Nanobody mutations against a molybdate transport system regulatory protein

The starting design was a 116-residue nanobody that lay against a molybdate transport system regulatory protein from Bacteroidota, using all three CDRs and some framework. Every structure and outcome described here was computed rather than measured.

Target sequence: MENLKIEGYIWLETTNGLKIGRGRAKLLNCIDKTGSIAAAAREIGIPYRKAWGMVKEMNEFSNTALVFKNLGGKNGGGAFLTKEGKKIVEKYKKINGQFILFKSNTL

Starting nanobody: EVQLQASGGGLVQAGGSLRLSCAASRSLSGLLSMGWYRQAPGKQRELVASIDDVNGALYPDSVKGRFAISRDNAENTVYLQMNSLKPEDTAVYYCNTEDLDDRSFWGQGTQVTVSS

Computed backbone of the complex, before any changes:
């Protein structure tokens, strides 16, 4: 019998068909940490326009926005996760962690 | 493209410790994950530790409590602290990373030999 390994990726899918995989989860987590889409983009090493586009898509294809942008105020602009955005990141963390360990099992 | 350099292997007696290092050619913060794998002769490569910003550090049961993965973003380096080593831990150890486009990159291995 061949030695077999489990390979693959997982994502969570919203009711509107948005897939939240490792990349989008990392971006959301980084926005939560830094309070800024621009800072998150710099930290991850992607163009700001790409990060902004990812946020726009996630908000458009979710029933509830995942990221709110603060476009102005006493401290200038910023961004933060909504309650739903935080829930999705935490759910993804749990499920993906279980999947990583599941893949490490021998068949 | 990411280049990885693994080092720190060697010969150690059972019960001993080693620390492996994996230097990356780019910032770790731009990568999805870092991991350590091992492969003994005639066996498949297996995960021994994983670390990322979302999940933190994860370990299979075979090394849980004995191995610790960590990273130093300033040095672009990931470490594997291996304690309470057993002859069964003898293998070539490889580090691995995945970028935001899900491309996988592997370092050259470093040999760890644990004598009884």
């Amino acid at each position: 019998m061949e030695n077999l390994k489990i390979e693959g990726y997982i994502w969570l899918e919203t009711t509107n068909g948005l897939k939240i995989g490792r990349g989008r989860a990392k971006l959301l987590n980084c926005i939560d940490k830094t309070g800024s889409i621009a800072a998150a983009a710099r930290e991850i090493g992607i163009p700001y326009r790409k990060a902004w586009g990812m946020v726009k898509e996630m908000n458009e294809f979710s029933n509830t926005a995942l990221v709110f942008k603060n476009l102005g105020g006493k401290n200038g602009g910023g961004a933060f996760l909504t309650k739903e955005g935080k829930k999705i990141v935490e759910k993804y963390k749990k499920i993906n962690g279980q999947f990583i360990l599941f893949k490490s099992n021998t068949l | 493209e990411v280049q990885l350099q693994a080092s720190g292997g060697g010969l150690v007696q059972a019960g001993g410790s080693l620390r492996l290092s994996c230097a990356a050619s780019r910032s770790l913060s731009g990568l999805l994950s870092m991991g350590w794998y091992r492969q003994a002769p005639g066996k498949q490569r297996e995960l021994v530790a994983s670390i990322d910003d979302v999940n933190g550090a994860l370990y299979p049961d075979s090394v849980k409590g004995r191995f610790a993965i960590s990273r130093d973003n300033a040095e672009n380096t990931v470490y594997l602290q291996m304690n309470s080593l057993k002859p069964e831990d003898t293998a070539v150890y490889y580090c691995n990373t995945e970028d935001l486009d899900d491309r996988s990159f592997w370092g050259q291995g470093t040999q760890v030999t644990v004598s009884s």

Numbering is sequential along each chain. In CDR1, S29 hydrogen-bonded to target K26 and E43, the L31 backbone also bonded to K26, and L32 rested on target R22. In CDR2, D53 formed a salt bridge with target K26, V54 lay against target A25 and K93, N55 hydrogen-bonded to target K93 and N96, and L58 covered target G97 and I100. In CDR3, E98 and D102 both paired with target R22, while L100 touched target I44. Framework Q44 and L47 met the two ends of the target chain.

1. Computationally, the binder carrying L32F bound less favorably than the starting design. The leucine had leaned on target R22, but this candidate had no reliable placement, so its contacts could not explain the loss.

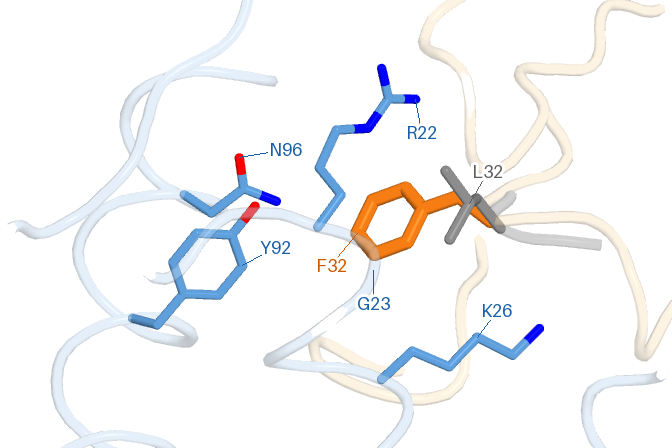
L32F near target R22 and K26, with the old side chain gray, the new one orange and target residues blue. These views use one predicted model apiece and draw its polar contacts as dashes; the text counts only contacts that most of the models share.

2. With G30R+L31F+V54I in place, predicted binding was about the same, and the parent sequence was retained. R30 reached target G45, whereas glycine had only grazed target E43 and I44. F31 preserved the backbone bond to target K26, and I54 added contact with target K26 and Y92, all without net benefit.

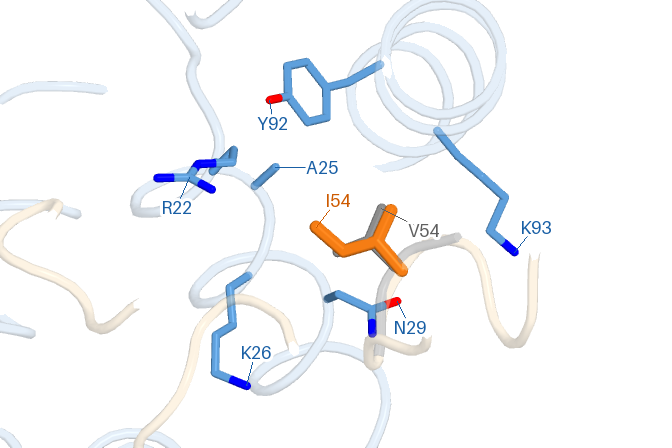
V54I among target A25, K26, Y92 and K93.

3. G30D+V54F gave a worse predicted binder, with no dependable pose. Aspartate may have been repelled by target E43, or phenylalanine may have crowded target A25 and K93, but the two effects were not separated.

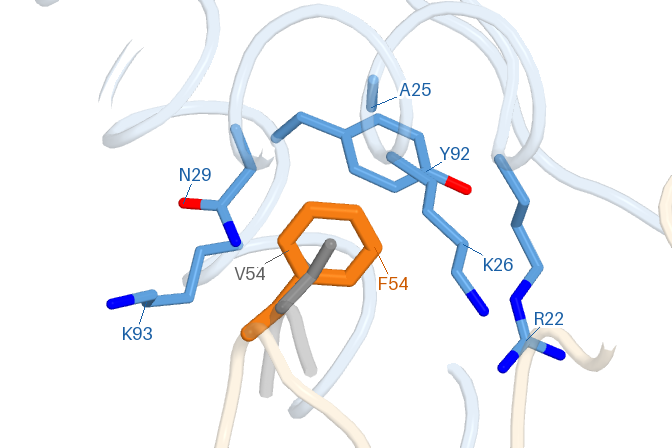
V54F beside target A25, Y92 and K93.

4. Introducing S29T+G30M increased predicted affinity, and this candidate became the parent sequence. T29 kept serine's bonds to target K26 and E43. M30 lay across target I44 and G45, while binder L100 lost its contact with I44. Covering a surface that glycine had hardly reached plausibly helped, though threonine may also have contributed.

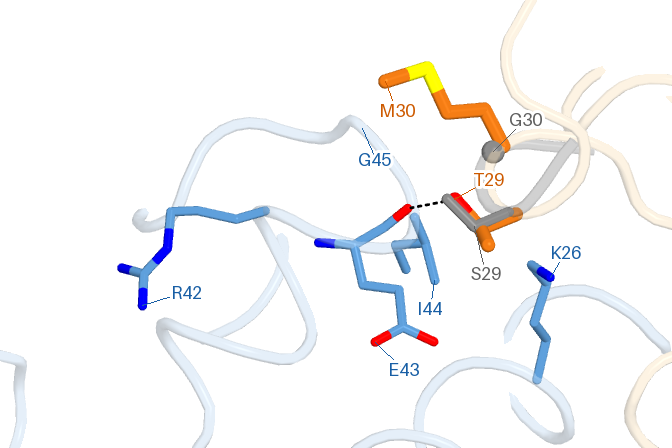
S29T+G30M with target K26, E43, I44 and G45.

5. The calculation placed V54I level with the parent sequence, and it was not kept. Isoleucine added target Y92 to valine's contacts with A25 and K93, and binder D102 gained a backbone hydrogen bond to target Y9. The site apparently had room for another methyl group without rewarding it.

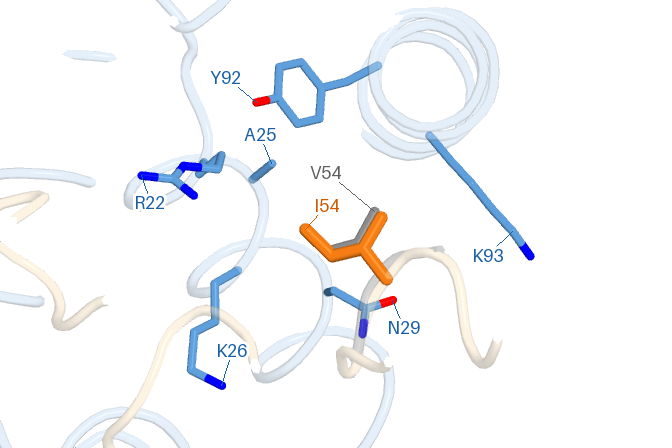
V54I with target A25, Y92 and K93.

6. L32F, now alongside T29 and M30, was expected to lower affinity. Leucine had touched target R22 and K26, but the ring touched only R22. Although binder V54 and D99 gained contacts, binder N55 lost its hydrogen bonds to target K93 and N96, suggesting that the extra bulk disturbed the seating of CDR2.

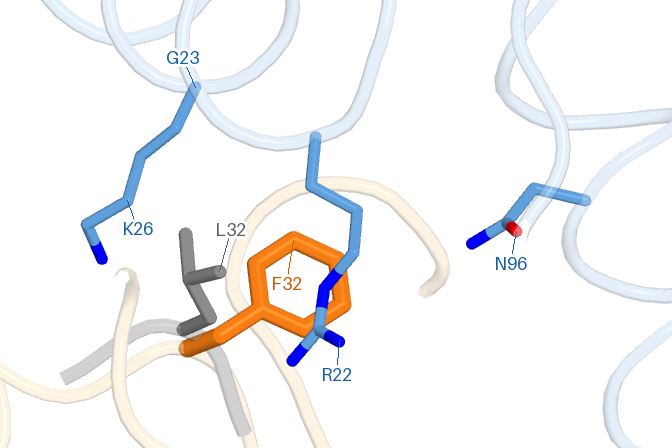
L32F near target R22, K26 and N96.

7. In the model, the binder carrying E98L bound far less favorably than the parent sequence. Leucine could not replace the salt bridge to target R22, and no convincing pose emerged. That charge pair was probably a principal anchor.

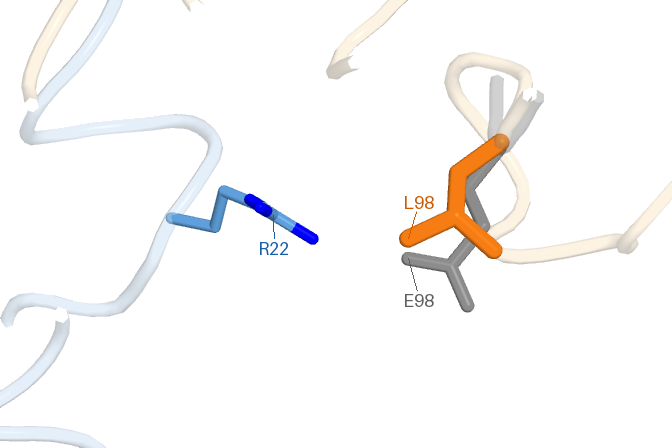
E98L beside target R22.

8. With M30H in place, the binder was predicted to bind better, and the mutation was carried forward. Histidine covered target I44 and G45 as methionine had, and binder L100 regained its contact with I44. A compact polar ring may suit this mixture of aliphatic side chain and exposed backbone.

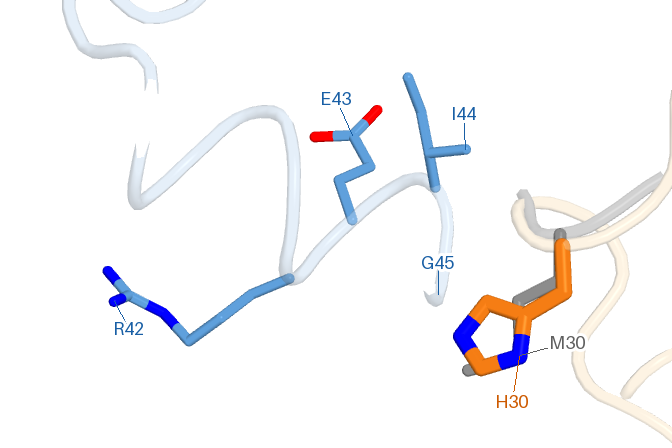
M30H against target I44 and G45.

9. H30R+V54I made a worse binder in the prediction. R30 still covered target I44 and G45, while I54 added contacts with target K26 and Y92 and a backbone bond to target K93. Since V54I alone had been neutral earlier, replacing histidine was the likelier cause.

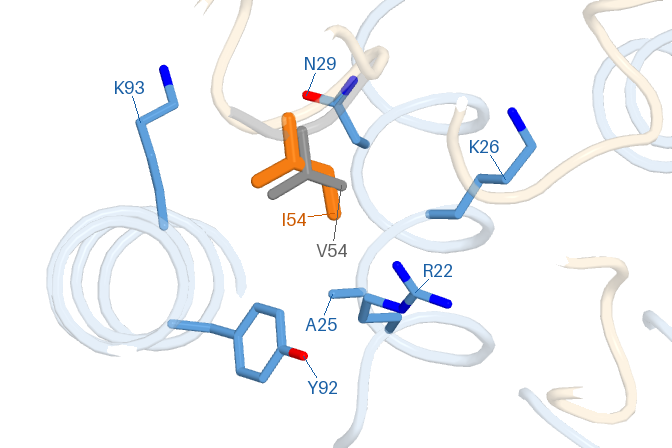
V54I surrounded by target A25, K26, Y92 and K93.

10. Introducing L32F into the H30 parent sequence decreased modelled affinity. The ring reached target K26 as well as R22, and binder D102 added packing against R22, but binder L100 came away from target I44. The local gain may have cost some fit elsewhere.

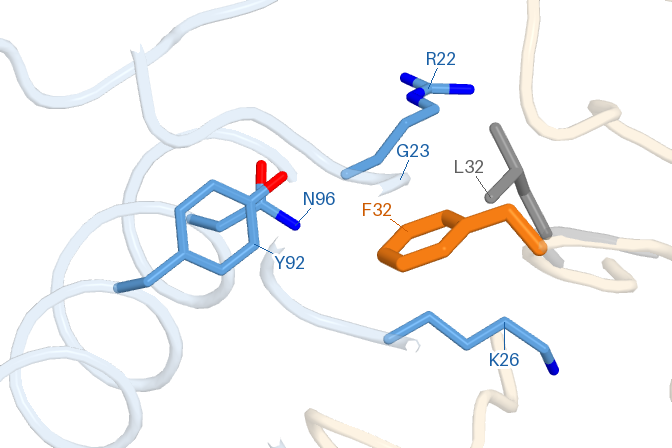
L32F with target R22, G23 and K26.

11. The calculation put L32N below the parent sequence. Asparagine still touched target R22, so the contacts did not explain the drop. A short amide may simply cover the arginine's aliphatic stem less well than leucine.

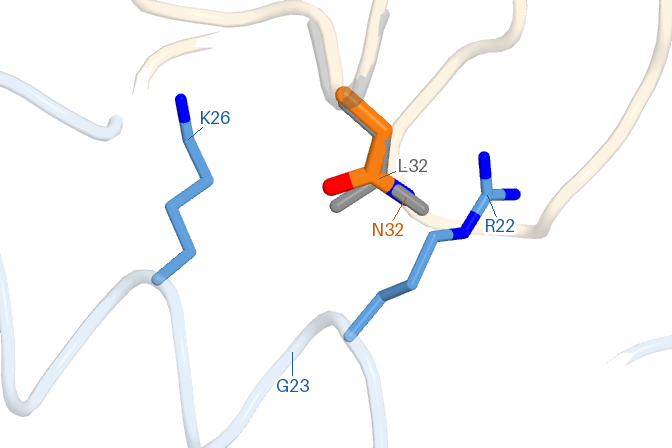
L32N next to target R22, G23 and K26.

12. H30Q+L58H was expected to lower affinity greatly, and the candidate could not be placed with confidence. It removed both the ring over target I44 and G45 and the leucine on target G97 and I100. Polar histidine may suit the latter, nonpolar patch poorly, but either mutation could have been responsible.

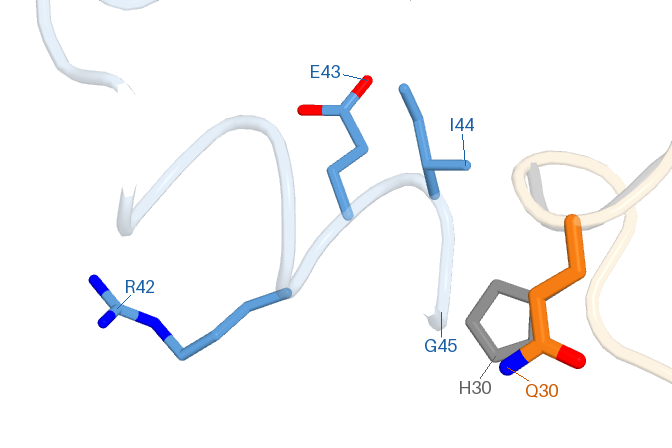
H30Q near target E43, I44 and G45.

13. Computationally, the H30F binder bound less well than the parent sequence. Phenylalanine touched target E43 in addition to I44 and G45, while binder L100 lost I44. Aromaticity alone therefore seemed insufficient, and histidine's smaller size or polarity probably mattered.

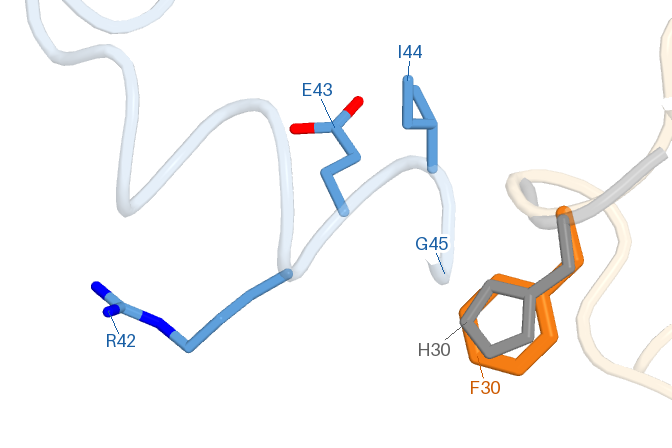
H30F against target E43, I44 and G45.

14. With D53N in place, predicted binding was far worse. The backbone bond to target N29 survived, but the salt bridge to target K26 disappeared, as did binder L100's contact with target I44. The amide is nearly the same shape as the acid, so the charge was apparently valuable despite lying close to target E43.

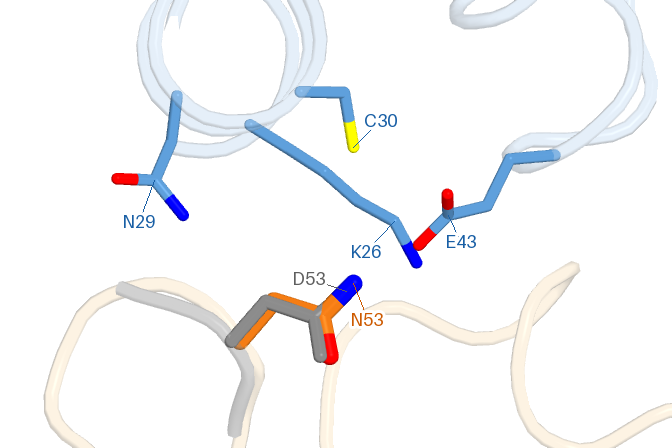
D53N with target K26, N29 and E43.

15. L32F+V54I+D102Y gave a better predicted binder, and all three entered the parent sequence. Y102 gave up the salt bridge to target R22 and the backbone bond to target Y9, instead lying against both residues and hydrogen-bonding to the R22 backbone. F32 stayed on R22, and I54 added target N29 and Y92. Binder D99 gained a backbone bond to R22, while binder L100 left target I44. Alone, L32F had been unfavorable and V54I neutral, which hinted at the tyrosine or at cooperation among them, but D102Y was never isolated.

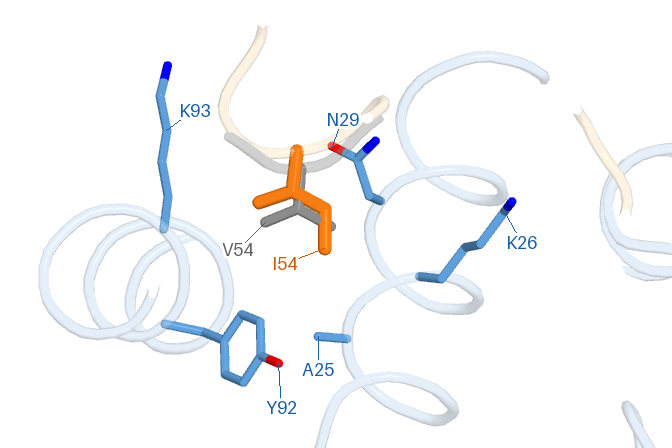
V54I among target A25, N29, Y92 and K93.

16. Introducing F32Y+L58W+Y102W sharply decreased predicted affinity and changed the pose. Y32 still met target R22, but W58 found no stable partner, and W102 moved to the patch around target A25, Y92 and K93 that binder I54 had occupied. The three enlargements together probably exceeded the available room.

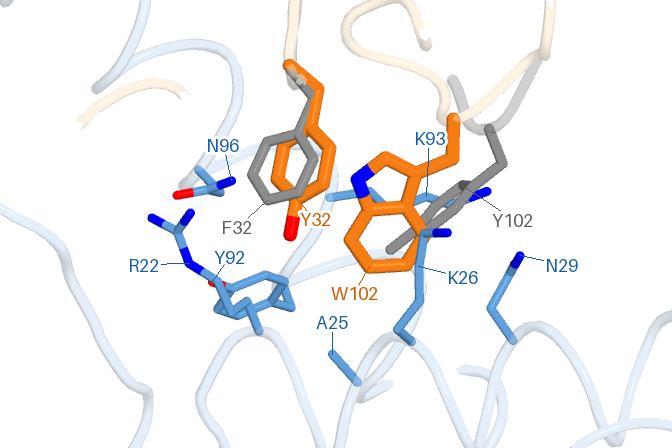
Y102W and F32Y, with the old binder laid onto the new pose, near target R22, A25, Y92 and K93.

17. The calculation ranked D99E below the parent sequence. Both residues made the same backbone bond to target R22, so the contacts offered no reason for the cost of the longer side chain.

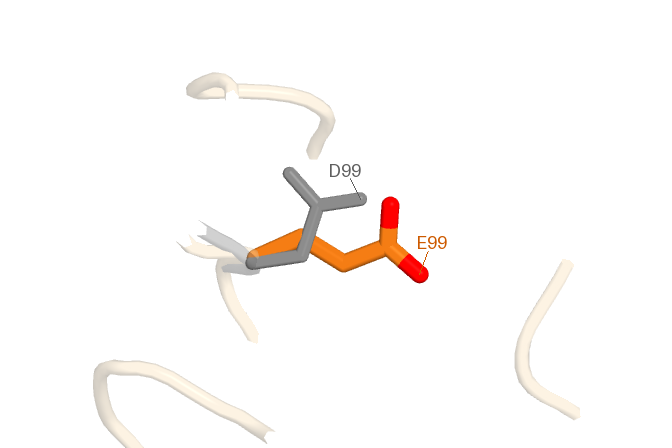
D99E, with no target residue near enough to be drawn.

18. D52S was expected to raise affinity and was kept. Aspartate had only brushed target I100, and serine made no consistent target contact, so no new interaction accounted for the gain. Removing an unpaired charge beside a nonpolar surface may have lowered the cost of shedding water.

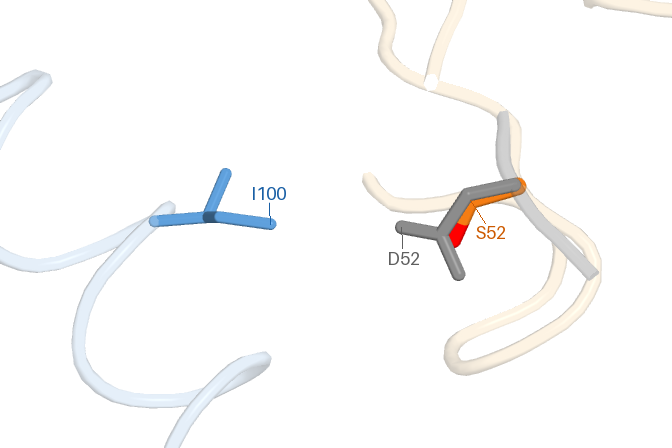
D52S near target I100.

The best design carried S29T+G30H+L32F+D52S+V54I+D102Y. It was predicted to bind far better than the start, with a confidently modelled interface.

Final nanobody: EVQLQASGGGLVQAGGSLRLSCAASRSLTHLFSMGWYRQAPGKQRELVASISDINGALYPDSVKGRFAISRDNAENTVYLQMNSLKPEDTAVYYCNTEDLDYRSFWGQGTQVTVSS

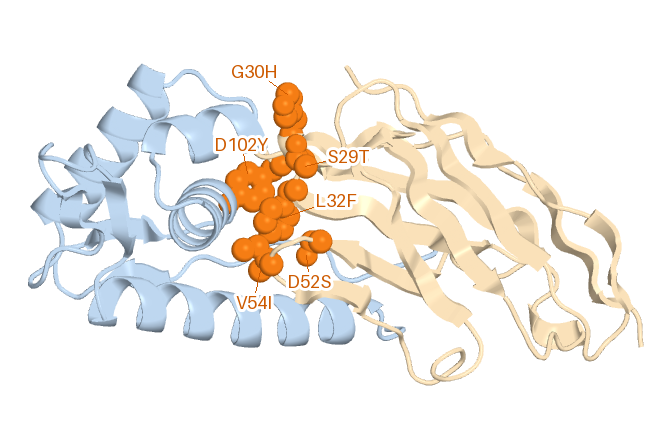
The final complex, with the target pale blue, the binder pale orange and side chains that differ from the start as orange spheres.

The predictions favor a binder built around target R22 and K26. At R22, they favor an acid at binder position 98, with aspartate rather than glutamate at 99. Binder F32 and Y102 also flank that arginine, but were favored only together with I54. Near K26, they favor keeping the backbone bonds from binder positions 29 and 31 and aspartate at 53, although its salt bridge was no longer evident in the final model.

Around this center, the preferred binder has histidine at 30 over target I44 and G45, valine or isoleucine at 54, hydrogen-bonding asparagine at 55, leucine at 58 on target G97 and I100, and small, neutral serine at 52. The predictions argue against neutralizing binder positions 53 or 98, replacing L32 alone with phenylalanine or asparagine, and enlarging 32, 58 and 102 further all at once. Added contacts were not by themselves a reliable sign of better predicted binding.